Mutating a minibinder against 3-deoxy-manno-octulosonate cytidylyltransferase

The target was a bacterial 3-deoxy-manno-octulosonate cytidylyltransferase: MKTVAIIQARMNSERLPGKTLFQISGRPVLQYIIDRLIHCDGIAEIVVATSVMAENDAVDFYCIERKIACHRGPEEDVAKRFIEVLEKYGYESFVRVNGDSPLIDQRLISKGIKIFFNKNYDLVTNVFPRTYPKGQSVEVIKAESFKAAYSKMEEKDDKEHITRYFYSHSNEYEIFNFESGNYYGDIQLSVDTPRDMRVFENIIKKMDRSHWEYSYEDILRIYQNMTE

The starting minibinder: MDEEELKKMAKNIEKAQYNLIKAIMGEPDKEEVKELAEEVMEDEDYQKDLEKEMKEYMKKYKVKKVTFGLYFLALQKAVQKYFERKEKK

All structures and outcomes here were computed, by comparing predicted interfaces, and none was measured.

1. The predicted outcome of K15->R for engagement of the target was a loss. In the starting design, K15 on binder helix 1 lay against target P17 and hydrogen-bonded to the backbone of target E14. With arginine, the binder could not be placed reliably. The charge was unchanged, so the broader tip of arginine may have suited this target loop less well.

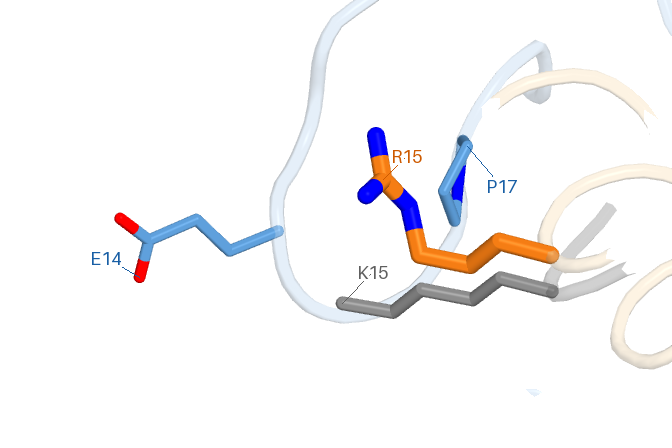
K15->R, with the old side chain in gray, the new one in orange and target E14 and P17 in blue. Throughout, dashed lines are the polar contacts of just the one model drawn; the description keeps to bonds found in a majority of the models.

2. With G69->Q + L73->F in place, the target was predicted to be engaged worse than by the starting design. On binder helix 4, G69 had grazed target A54, E55, D57 and A58, while L73 rested on target L21 and A58. No dependable pose emerged. Both mutations added bulk where the helix approached the target, which suggested crowding, though neither was tested alone.

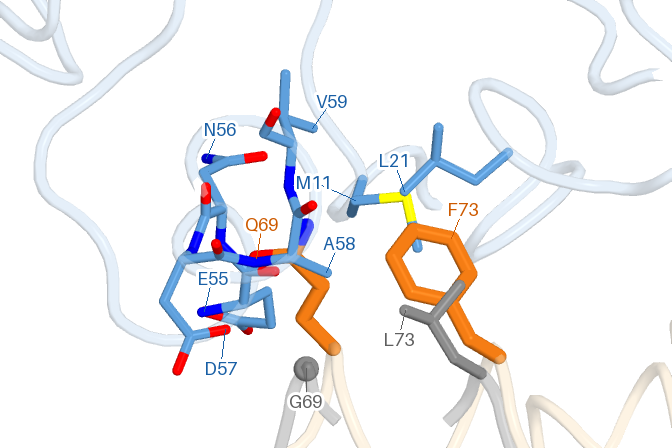
G69->Q + L73->F laid onto the earlier pose, near target M11, L21, E55 and A58.

3. Relative to the starting design, I24->V + K60->I + L70->M + K77->R was predicted to disfavor complex formation. The backbone of binder I24 had hydrogen-bonded to target R198, K60 had formed a salt bridge with target E65, and L70 had leaned on target F61; K77 had no steady partner. Isoleucine could not keep that salt bridge, but with four mutations and an uncertain pose, the cause stayed open.

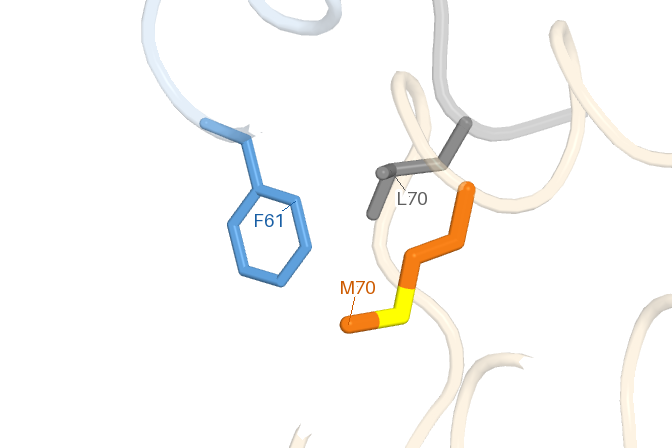
L70->M beside target F61.

4. The computed outcome of Y61->T was a loss of engagement. Y61, on binder helix 3, had lain against target F61 and E65, and the mutant had no well-defined placement. A short, branched threonine probably could not cover the target's aromatic ring as tyrosine had.

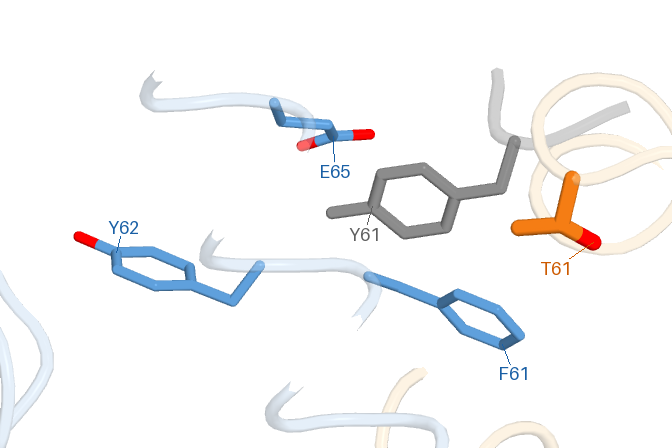
Binder Y61->T beside target F61, Y62 and E65.

5. With Y61->F + Q76->G in place, modelled engagement was worse than for the starting design, and the pose was unresolved. Binder position 61 kept its ring but lost its hydroxyl. On helix 4, glycine removed a side chain that had touched target F22 and hydrogen-bonded to the backbone of target G18, and it may also have loosened the helix. Either mutation could have been responsible.

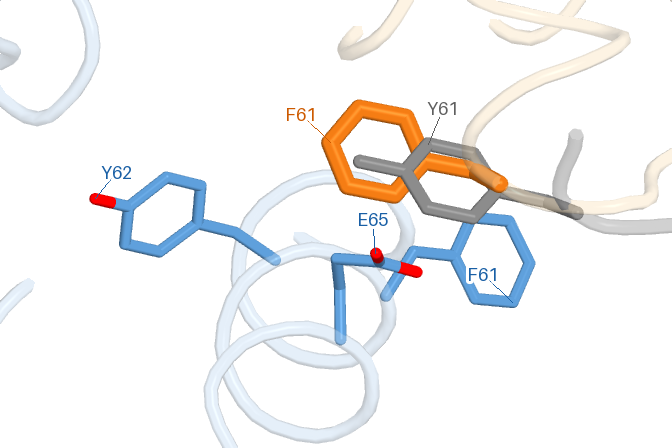
Binder Y61->F beside target F61, Y62 and E65.

6. Relative to the starting design, A23->R was predicted to favor complex formation strongly. A23, on binder helix 1, had rested on target P194. Arginine reached target F22, I24 and E201 and formed a salt bridge with E201. Its hydrocarbon stem plausibly suited the nonpolar residues while its charged tip met the acid. Elsewhere, the backbone of binder G26 gained a hydrogen bond to target R198. The gain came even though binder K22 left target P194, E27 lost its salt bridge to target R195, and K60 stopped packing against target E65. This became the best design so far.

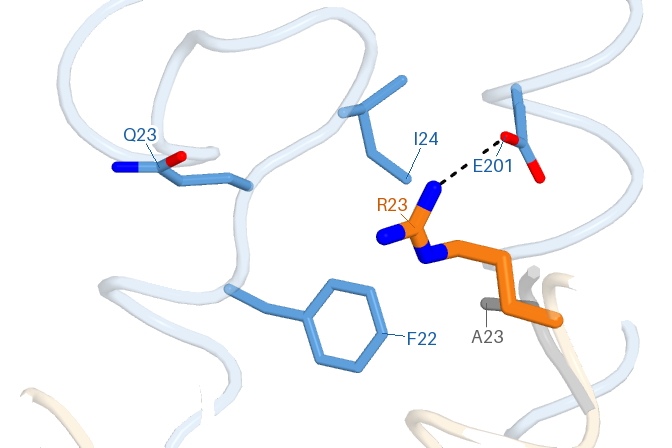
A23->R with the old binder laid onto the new pose, near target F22, Q23, I24 and E201.

7. The predicted outcome of R23->G + E27->R was a large loss against the best design so far, and no trustworthy pose remained. Glycine removed the side chain that had spanned target F22, I24 and E201. In the adjoining binder loop, E27 had only brushed target R198, and arginine there would have brought like charges together. Both effects may have contributed.

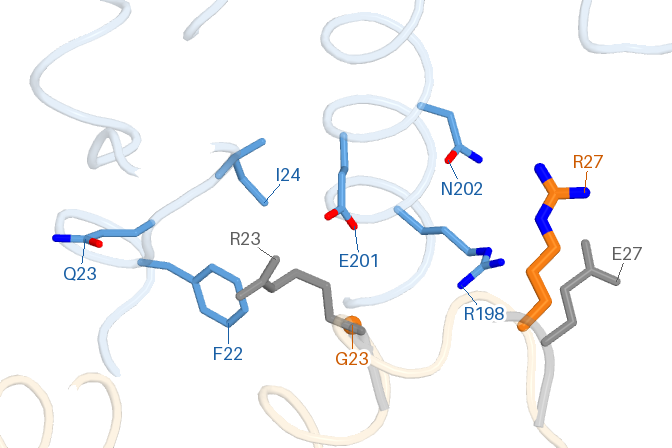
R23->G + E27->R laid onto the earlier pose, near target F22, I24, R198 and E201.

8. With K15->R + R23->M + G69->S + F72->M in place, predicted engagement was worse than for the best design so far, and the binder shifted. Binder M23 touched target F22, P194 and M197 but could not form the salt bridge to E201. Binder R15 lacked lysine's hydrogen bond to target E14. S69 met target M11 and hydrogen-bonded to E55, while M72 kept target F22 but exchanged M11, G18 and L21 for P17. The new contacts evidently did not compensate, and no single mutation could be blamed.

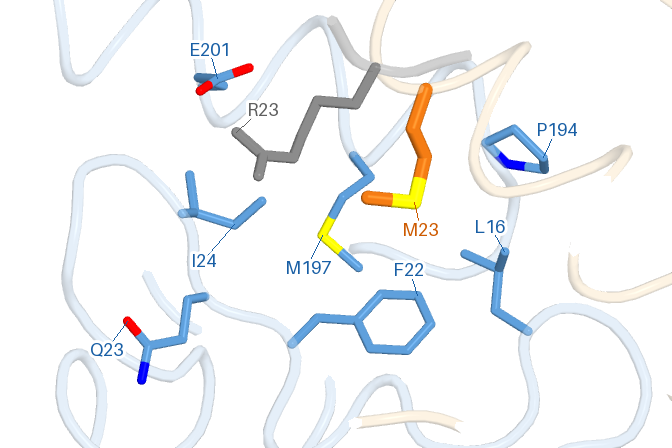
R23->M among target F22, I24, P194, M197 and E201.

9. Relative to the best design so far, R23->F + Y61->M seemed in the prediction to favor complex formation. Binder F23 gave up the salt bridge but nestled among target F22, I24, M197, R198 and E201, and its backbone hydrogen-bonded to R198. Binder M61 lay against target D57 and F61. Binder Y57 and K60 also settled onto target F61 as L70 left it, and the hydrogen bond and salt bridge to target E65 disappeared. Broader nonpolar packing may have outweighed the polar losses, although the credit could not be divided. Both mutations were carried forward.

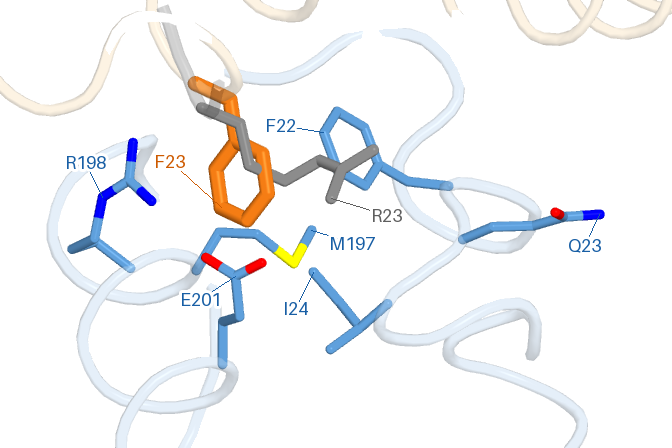
R23->F among target F22, I24, M197, R198 and E201.

10. The computed outcome of G26->P + F72->L was a large loss, with no reliable placement of the binder. The backbone of binder loop residue G26 had hydrogen-bonded to target R198, and proline may have prevented the shape that bond needed. On helix 4, F72 had covered target M11, G18, L21 and F22, a mostly nonpolar patch that leucine would probably fill less fully.

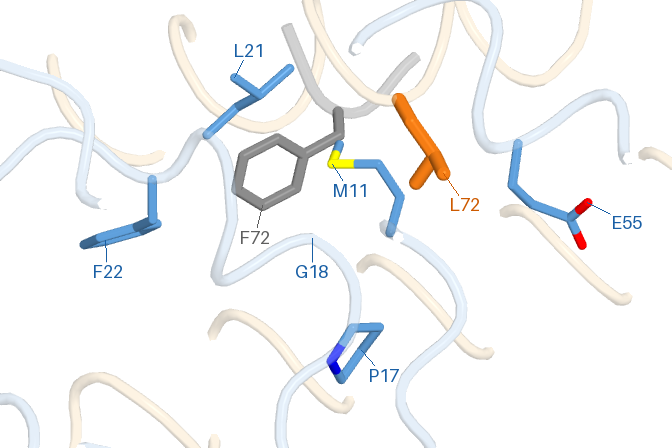
F72->L near target M11, G18, L21 and F22.

11. With F23->T + G26->N + G69->K + Q76->M in place, the target was predicted to be engaged far worse than by the best design so far. The design lost the ring at 23, replaced two glycines close to the target, and removed the Q76 amide that had hydrogen-bonded to the backbone of target L21 and Q23. Any of these could have mattered, and the pose was too uncertain to say more.

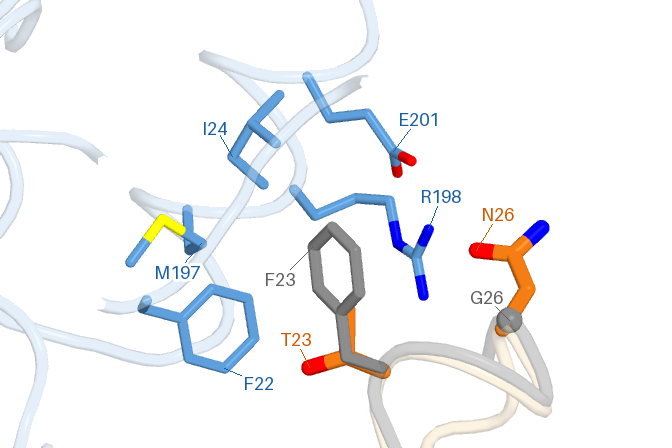
F23->T + G26->N laid onto the earlier pose, near target F22, I24, M197, R198 and E201.

12. Relative to the best design so far, G69->S was predicted to disfavor complex formation strongly. Glycine had scarcely met target M11, E55 and A58. Serine pressed against all three and hydrogen-bonded to the E55 backbone, while binder F68 lost its contact with E55. These contacts alone did not explain so large a loss. One inference, consistent with every replacement tried at 69, was that helix 4 needed glycine to sit close to the target.

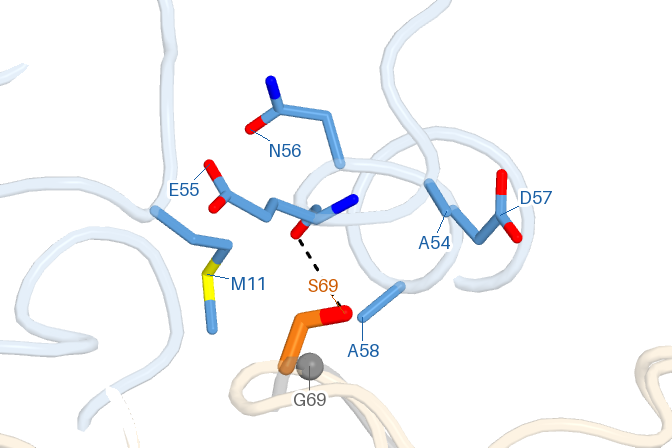
G69->S near target M11, E55 and A58.

13. The predicted outcome of N12->Q was essentially no change in engagement. Binder N12, on helix 1, had rested on target P17, whereas glutamine only skimmed target N12, P17 and E55. Binder K15 gained a contact with target R15. The position appeared to accept either amide, and the mutation was not kept at this step.

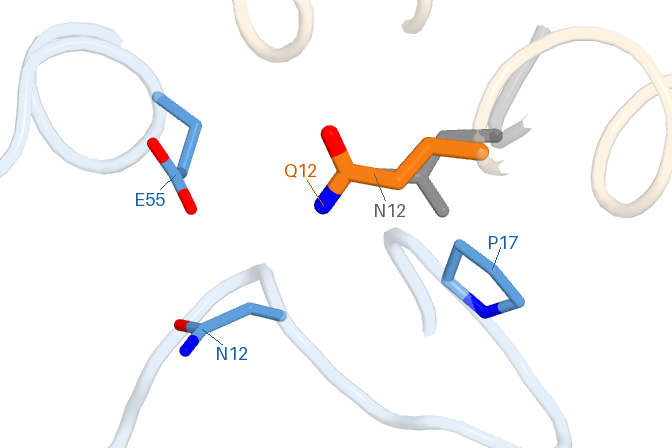
Binder N12->Q near target N12, P17 and E55.

14. With N19->M in place, modelled engagement was far worse than for the best design so far. N19, on binder helix 1, had hydrogen-bonded to the backbone of target R15 and touched target L16. The mutant had no convincing pose. Methionine was longer and lacked the amide, so a short polar partner for that stretch of backbone was probably important.

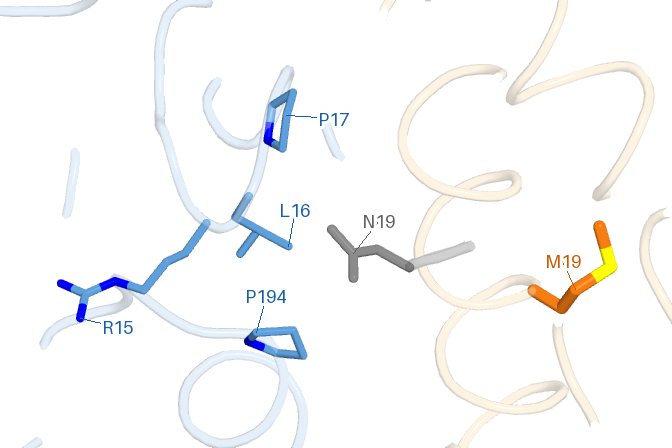
N19->M laid onto the earlier pose, near target R15, L16, P17 and P194.

15. Relative to the best design so far, G26->L + F72->W was computed to disfavor complex formation strongly, and the binder's position was left in doubt. Leucine may have disturbed the loop's backbone bond to target R198, and tryptophan may have been too large for the space beside target M11, G18, L21 and F22. As in design 10, the two positions changed together, so their effects could not be separated.

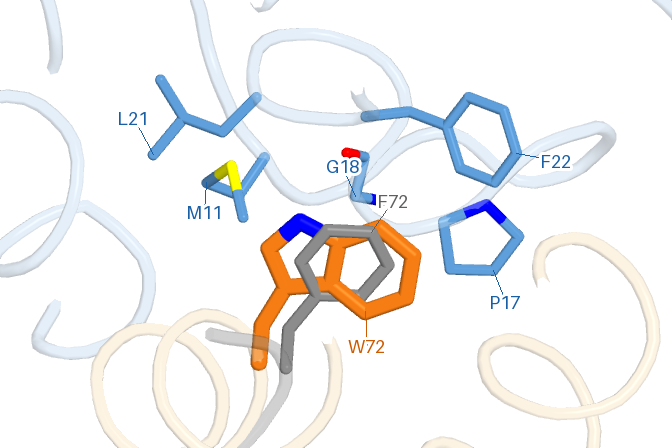
F72->W near target M11, P17, G18, L21 and F22.

16. The predicted outcome of I24->V + Q80->V was a loss. Binder I24, on helix 1, had made only glancing contact with target R198, as had Q80, on helix 4, with target Q23. Neither valine held a steady contact. Such small changes at the interface did not clearly account for the result; valine's weak preference for helices was one possible cause.

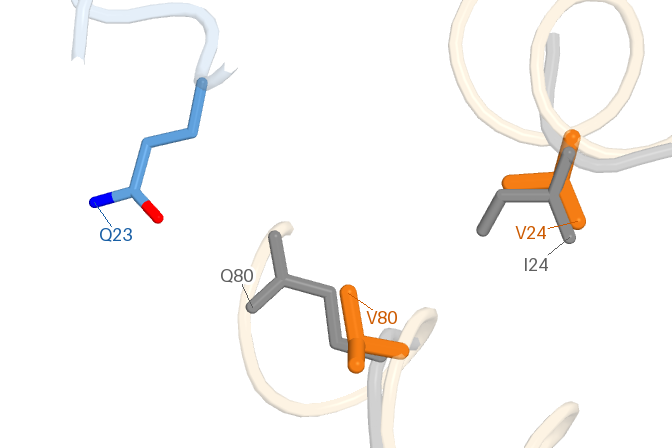
Binder I24->V + Q80->V, shown with target Q23.

17. With N12->Q + Y18->K + K30->E + M61->Y in place, the target was predicted to be engaged better than by the best design so far. The restored binder Y61 lay against target F61 and E65 and hydrogen-bonded to E65, and K60 regained its salt bridge to that glutamate. Binder V63 replaced Y57 and K60 against target F61, K22 returned to target P194, and F72 lost target L21. Q12 made only light contact, while K18 on helix 1 and E30 on helix 2 had no steady partners. Tyrosine, offering both a ring and a hydroxyl, was the likeliest contributor, but it was not isolated. All four mutations were kept.

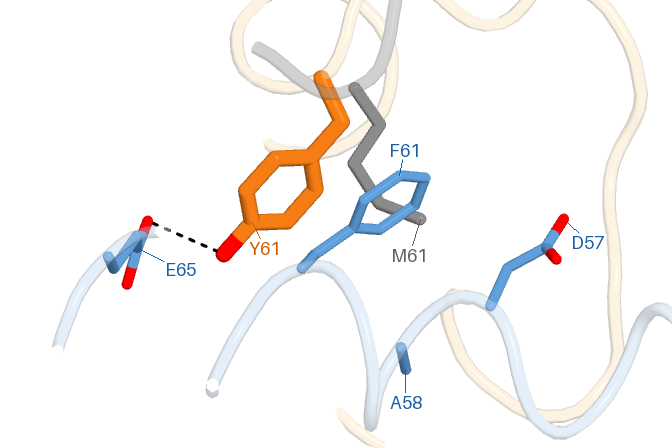
Binder M61->Y near target D57, A58, F61 and E65.

Design 17 was the best overall and was predicted to engage the target far better than the starting design. Its net mutations were N12->Q + Y18->K + A23->F + K30->E.

Its sequence: MDEEELKKMAKQIEKAQKNLIKFIMGEPDEEEVKELAEEVMEDEDYQKDLEKEMKEYMKKYKVKKVTFGLYFLALQKAVQKYFERKEKK

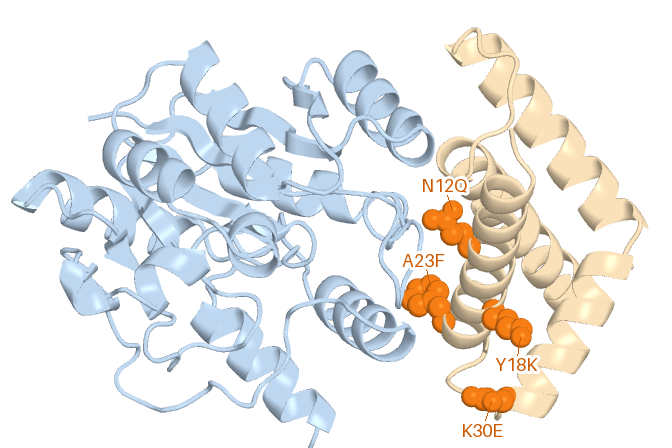
The whole final complex, with the target in pale blue, the binder in pale orange and the side chains that differ from the start as orange spheres.

The predictions favored a large side chain at binder position 23, reaching target F22, I24 and E201. Arginine gave the only gain traced to a single mutation, and phenylalanine, which also covered target M197 and R198, was present in the best designs. On the same helix, they favored lysine over arginine at 15, and asparagine at 19 to bond with the target's backbone.

On helix 4, the preferred arrangement was glycine at 69, nonpolar F72 and L73 against the patch around target M11, L21 and F22, and the Q76 amide against the backbone of target L21 and Q23. The evidence for 72, 73 and 76, as for loop residue G26, came only from combined mutations. On helix 3, the best design paired Y61 and K60 with target F61 and E65, although methionine at 61 also appeared in an improved design.

The predictions argued against any of the side chains tried at 69, even one that added a hydrogen bond, and against a small residue at 23, threonine at 61, or methionine in place of the amide at 19.